The target is a histidine phosphatase family protein from Eubacteriales.

Target sequence: MENAITRLYLVRHCQSMGNLQNIFQGQHEYDVSPVGEQQLALLSLRFRNIHLDAIYSSPLQRAAKTAEAINVYHNLPITPLDDLMEIDVGELEAKPLGDLPALYPVLSRHWNETPQDCVFPGGESMRQVFERASSALRTILAESAGKTVLVASHGCLLRSMACALLYGTVGALPQVVLSGNTSVSEFEVSASGVRVVRMNDLSHLPPELLGDPHQYDLKK

Starting nanobody, numbered sequentially like the target: QVQLVESGGGSVQPGESLRLSCQASGRIVRFLLMAWYRQAPGKQRELVARITNEDFKLYGDSAWGRFTISRDNTRNTVYLQMTSLNVEDTAVYYCNGDTDESGDPESEGSYWGRGTQVTVSS

Predicted starting complex, target first:
Amino acid sequence: MENAITRLYLVRHCQSMGNLQNIFQGQHEYDVSPVGEQQLALLSLRFRNIHLDAIYSSPLQRAAKTAEAINVYHNLPITPLDDLMEIDVGELEAKPLGDLPALYPVLSRHWNETPQDCVFPGGESMRQVFERASSALRTILAESAGKTVLVASHGCLLRSMACALLYGTVGALPQVVLSGNTSVSEFEVSASGVRVVRMNDLSHLPPELLGDPHQYDLKK
Amino acid sequence: QVQLVESGGGSVQPGESLRLSCQASGRIVRFLLMAWYRQAPGKQRELVARITNEDFKLYGDSAWGRFTISRDNTRNTVYLQMTSLNVEDTAVYYCNGDTDESGDPESEGSYWGRGTQVTVSS
Repeated sequence: MENAITRLYLVRHCQSMGNLQNIFQGQHEYDVSPVGEQQLALLSLRFRNIHLDAIYSSPLQRAAKTAEAINVYHNLPITPLDDLMEIDVGELEAKPLGDLPALYPVLSRHWNETPQDCVFPGGESMRQVFERASSALRTILAESAGKTVLVASHGCLLRSMACALLYGTVGALPQVVLSGNTSVSEFEVSASGVRVVRMNDLSHLPPELLGDPHQYDLKK
Repeated sequence: QVQLVESGGGSVQPGESLRLSCQASGRIVRFLLMAWYRQAPGKQRELVARITNEDFKLYGDSAWGRFTISRDNTRNTVYLQMTSLNVEDTAVYYCNGDTDESGDPESEGSYWGRGTQVTVSS
């Protein structure tokens, strides 16, 4: 039986000043870092010969600028979706990552071990992010049969979107790691199911532009 | 005790089809995730397909476009319909069930069958 296949790219935004300064970033704006600009140039080259039909983006500038860099050789409209914004981290916004285990020990343990149980005071829970990531995924896929589409977003949002796609349940979040600024994950999706083509690919970056894969391990 | 029992394996020629079944028995257990893995001689065990109790399906590269996973929750049974079989599909096929939604096949909530042999040869 023939099924129309959607090719789906998930791309985490480039390095921001918040990543560079090791602070927790939610829905506040942070400028693209100098390393981030270099990452964007290489991301543009990676996608120059890859066919795309549509680009969706978080409205936050770090993600929108990443979508713009991908779009340099494609000249497509970029559709902003509020549901693609990063988790609202509430009180933790802009706090140094190194301070969090002492200040928020229960939240830090959940973050490391059972991210689905994270609740950010004054912000969102990870379960809420999973719900809006799932909703955005359904909306995007409903319009994308037989097309190649790209989503530019953030660490927690894309982790939840991949979890919804691969497992269909928030409890499996520990099995999903989306890492590295500008990482590219690629899936084939049809009515009959999903196949992973690649996860968290950073092959467009030289070693000096790679980040610390453990930057967000909130251990004392 | 919970046991997963595979059936439907056997020998076939290239291009033919087989349907594997895996039924849970013993005490009543609700599996949130069920899956098929396979292991060919000298190779690592690999995921063939996974299905949730909400019918979300993931396929490995070897299965994509040729195999279909399905489940019957009332019978605690998962199936693998294999078509267009080739020699590279020769392996022991294992059923896996996960009672917690962890998705981790090595978790305490994960159960394995003993496997069923599939042989594809001309």

All structures and outcomes here are computed, so each verdict reflects a prediction rather than a measurement.

The first round makes L58D in the binder's CDR2, where the leucine rests against target L166 and V194. The design ranks far worse, and the prediction finds no reliable binding pose. A charged carboxylate is probably costly to bury between two hydrophobic side chains.

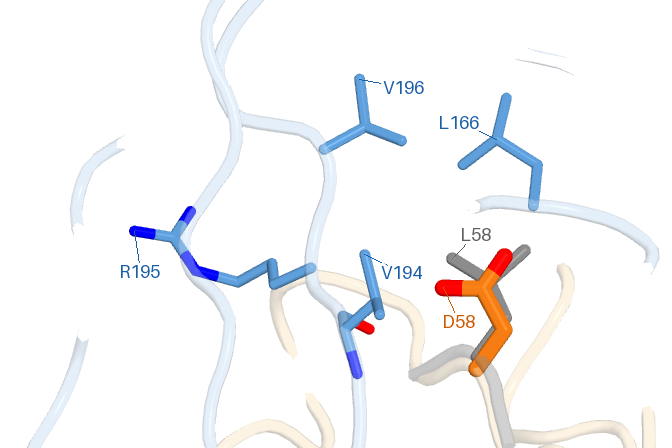
L58D overlaid on the starting pose near target L166 and V194, with the old side chain gray, the new one orange and target residues blue. Each close-up shows one of several predicted models, with close polar atoms joined by dashes; a bond that most other predictions lack is treated as absent in the text.

Round 2 tests R50A, replacing a CDR2 arginine that hydrogen-bonds to the backbone of target L166 and lies against Y167. Predicted binding is much weaker, with no dependable pose. Alanine lacks both the reach and the side-chain donors, which likely leaves this target helix without an anchor.

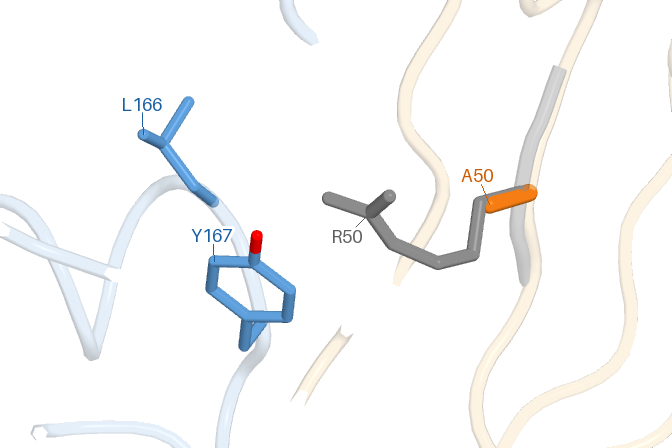
R50A overlaid on the starting pose, beside target L166 and Y167.

Round 3 introduces Y59R in CDR2. The tyrosine covers target G193 and forms a backbone-to-backbone hydrogen bond with V194. The mutation is predicted to be highly damaging, and the binder's placement becomes uncertain. Arginine could make the same backbone bond, so the likelier loss is the flat ring lying over the glycine.

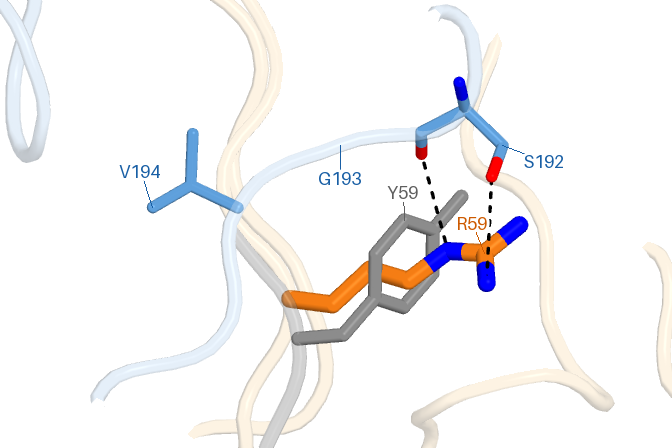
Y59R with target S192, G193 and V194.

Round 4 combines K57R in CDR2 with S102R in CDR3. K57 pairs its backbone with target V194, while S102 only grazes G171, A172 and Q175. The modelled interface improves greatly, and this becomes the best design so far. R57 keeps the backbone pairing, and R102 rests on target P174 and hydrogen-bonds through backbone to Q175, although binder E101 loses its backbone bond to target A172. The added contacts may help, but neither mutation can be credited alone.

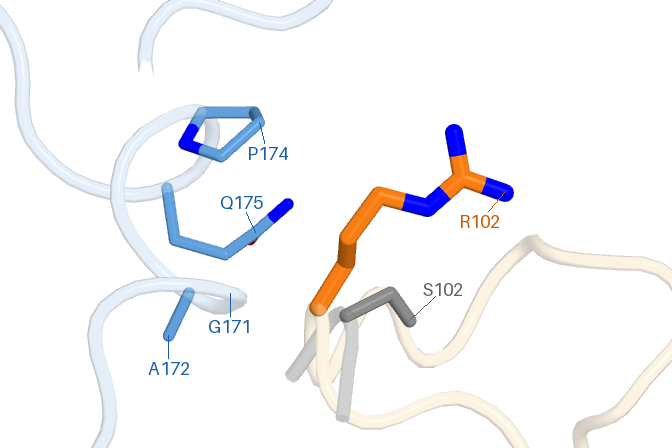
S102R with target G171, A172, P174 and Q175.

Round 5 applies R57T to this design, at the residue whose backbone pairs with target V194. It ranks worse, so arginine stays. Threonine preserves the pairing and even adds a hydrogen bond to the backbone of target S192, so the contacts do not explain the decline.

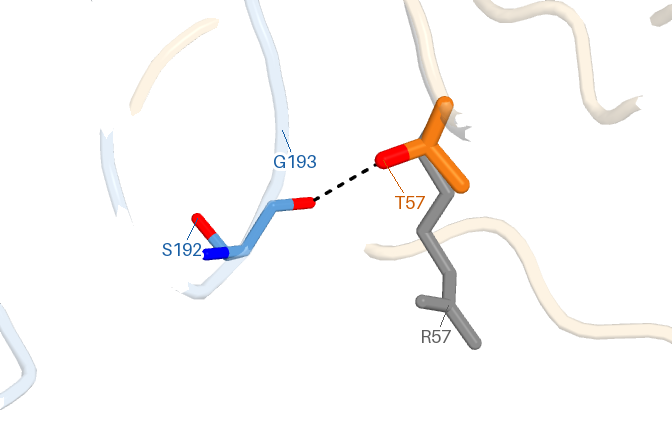
R57T with target S192 and G193.

In round 6, D104T changes a CDR3 aspartate that just brushes target Q175. The ranking is essentially unchanged, and the mutation is not kept. Threonine is equally peripheral, and binder E101 loses its hydrogen bond to target T169. Neither that bond nor the charge at 104 appears essential.

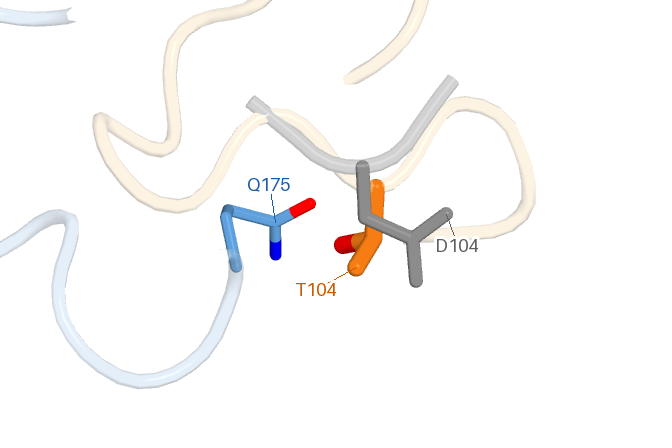
D104T beside target Q175.

Round 7 pairs L58E with Y59T, replacing the leucine against target V194 and the tyrosine over G193. The modelled interface deteriorates sharply, leaving no credible pose. The pair puts charge into a hydrophobic contact and removes an aromatic ring; either could be responsible.

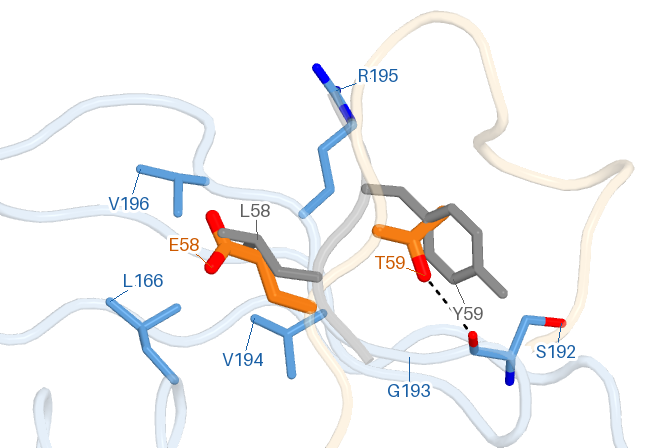
L58E and Y59T with target L166, G193 and V194.

Round 8 tries L58N, again replacing the leucine that contacts target V194. Predicted binding is far weaker. Asparagine shifts to target L166, touching it and hydrogen-bonding to its backbone, while binder R50 loses its own bond to that backbone. Even a neutral polar group seems to fit poorly here, giving up hydrophobic contact and perhaps competing with R50.

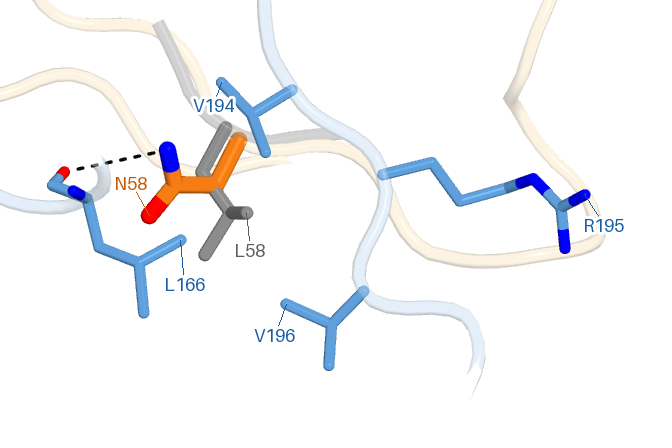
L58N with target L166 and V194.

Round 9 makes L58Y and R102T together. L58 sits against target V194, and R102 engages P174 and Q175. The design ranks far worse. Y58 contacts target L166 and V196, while T102 only skims G171, A172 and Q175. Binder F56 gains contact with target L165, and R57 with A191 and S192, but the bond from binder E101 to target T169 disappears. A hydroxyl in hydrophobic surroundings or the shorter residue at 102 could account for the drop.

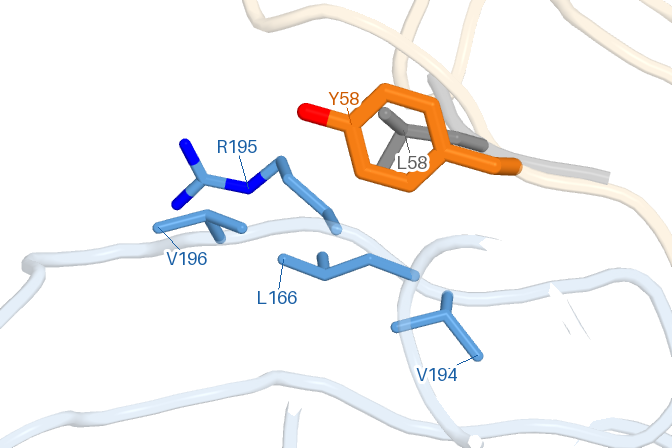
L58Y with target L166, V194 and V196.

Round 10 places L58F at the same contact with target V194. It is predicted to be tolerated, without a clear gain, and leucine is retained. The ring spreads across target L166, V194, R195 and V196; binder F56 also reaches L165 and V194, and binder E101 regains its backbone bond to A172. The site apparently accepts a larger nonpolar residue, but more contacts need not mean a better rank.

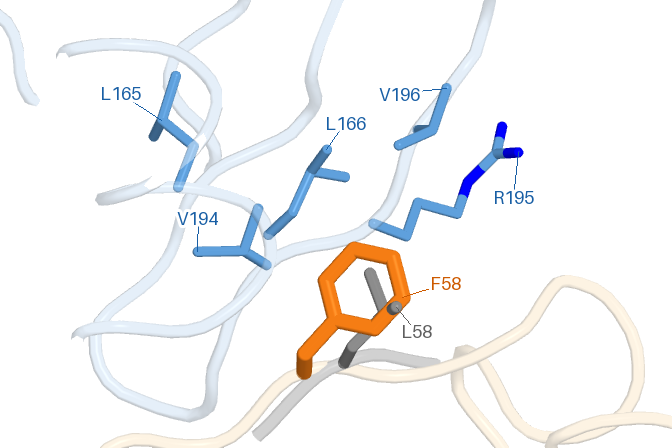
L58F with target L166, V194, R195 and V196.

Round 11 tests R50N. In the best design so far, R50 hydrogen-bonds to target Y167 and the L166 backbone, and also lies along Y167. The mutation is predicted to be severely damaging. Asparagine hardly reaches Y167, and binder E101 loses its bond to target T169. Together with the alanine result, this suggests that polarity is insufficient without arginine's length or charge.

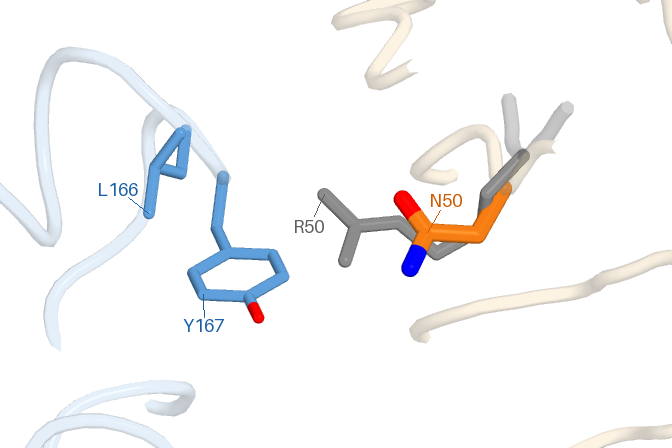
R50N with target L166 and Y167.

Round 12 makes D104S, where aspartate lightly touches target Q175. Predicted binding stays about the same, and the mutation is not carried forward. Serine makes the same marginal contact, consistent with a position that contributes little.

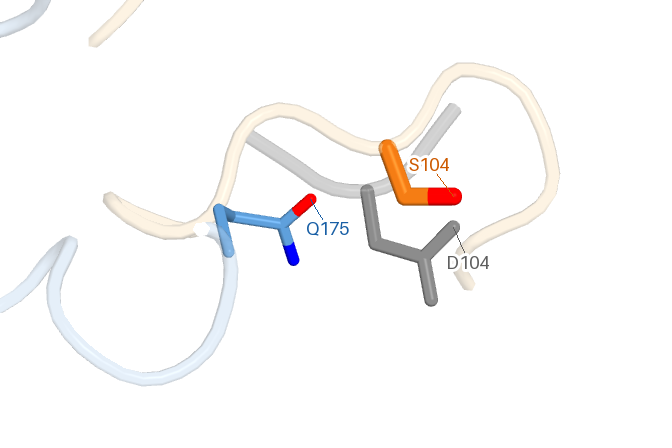
D104S beside target Q175.

Round 13 introduces F56V in CDR2, where phenylalanine lies against target Y167 and G168. The design ranks better and becomes the best design so far. Valine contacts target L166 and Y167 instead. A compact hydrophobic side chain may fit the end of this helix more comfortably than a bulky ring.

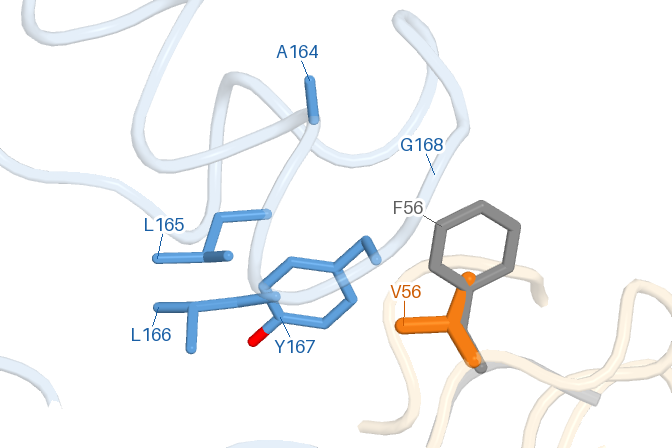
F56V with target L166, Y167 and G168.

In round 14, R102L replaces an arginine now resting on target P174 and Q175. The change is predicted to be tolerated, with no real shift in rank, and arginine is kept. Leucine has no persistent target contact, while binder E54 picks up one with target G168. The contacts of R102 thus look dispensable in this design, which cautions against crediting them for the gain in round 4.

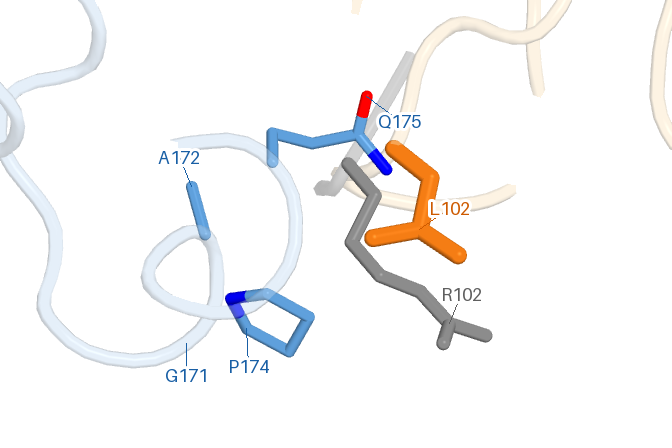
R102L with target P174 and Q175.

Round 15 makes G103M at a CDR3 glycine that has no lasting contact with the target. The modelled interface improves, giving a new best design so far. Methionine settles against target Y167 and T169, although binder V56, E101 and R102 lose packing with target L166, T169 and Q175, respectively. Its flexible nonpolar side chain probably covers surface that glycine cannot reach.

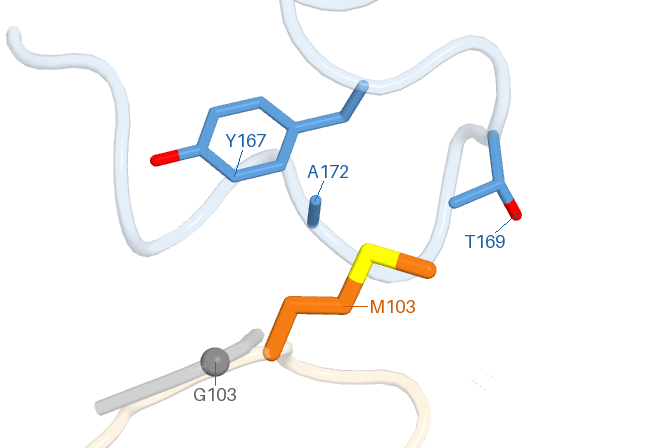
G103M with target Y167 and T169.

Round 16 combines L58F and Y59W. L58 contacts target V194, while Y59 covers G193, pairs with the V194 backbone and hydrogen-bonds to the S192 backbone. The design ranks far worse and has no trustworthy pose. Because L58F alone was tolerated in an earlier design, tryptophan is the likelier cause, perhaps through its bulk or different hydrogen-bonding geometry. The two larger rings may also crowd each other.

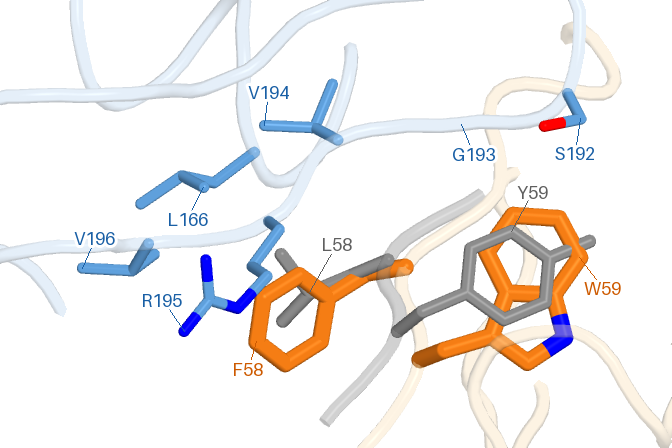
L58F and Y59W with target L166, S192, G193 and V194.

The best design overall comes from round 15 and carries F56V, K57R, S102R and G103M. It ranks far better than the start, with a confidently predicted interface.

Final sequence: QVQLVESGGGSVQPGESLRLSCQASGRIVRFLLMAWYRQAPGKQRELVARITNEDVRLYGDSAWGRFTISRDNTRNTVYLQMTSLNVEDTAVYYCNGDTDERMDPESEGSYWGRGTQVTVSS

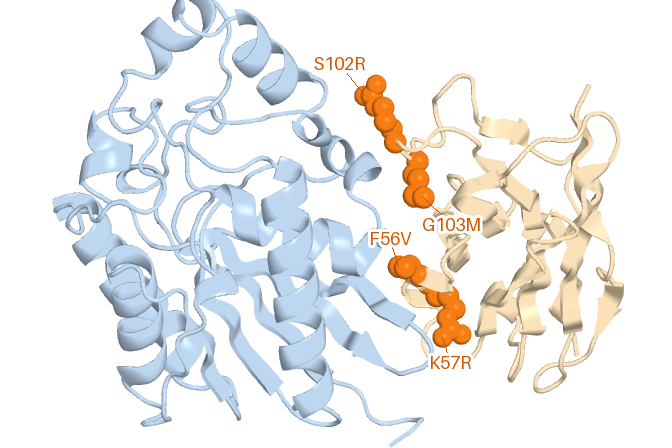
The final complex, with the target pale blue, the binder pale orange and side chains that differ from the start as orange spheres.

The predictions favor a binder whose CDR2 pairs with the target strand at V194 and grips the neighboring helix at L166 and Y167. On the binder, this calls for a long hydrogen-bond donor, arginine, at 50; a compact hydrophobic residue at 56; arginine over threonine at 57; leucine or phenylalanine at 58; and tyrosine at 59, over target G193. In CDR3, methionine at 103 adds useful packing on target Y167 and T169, while 102 and 104 accept some variation. Two framework residues also line the modelled interface, though neither was varied: D61 forms a salt bridge with target R195, and W64 hydrogen-bonds to target E188 and covers G193 to R195. The changes to avoid are shortening R50, putting charged or polar groups at 58 and replacing Y59, since every design with one of these is predicted to bind far more weakly.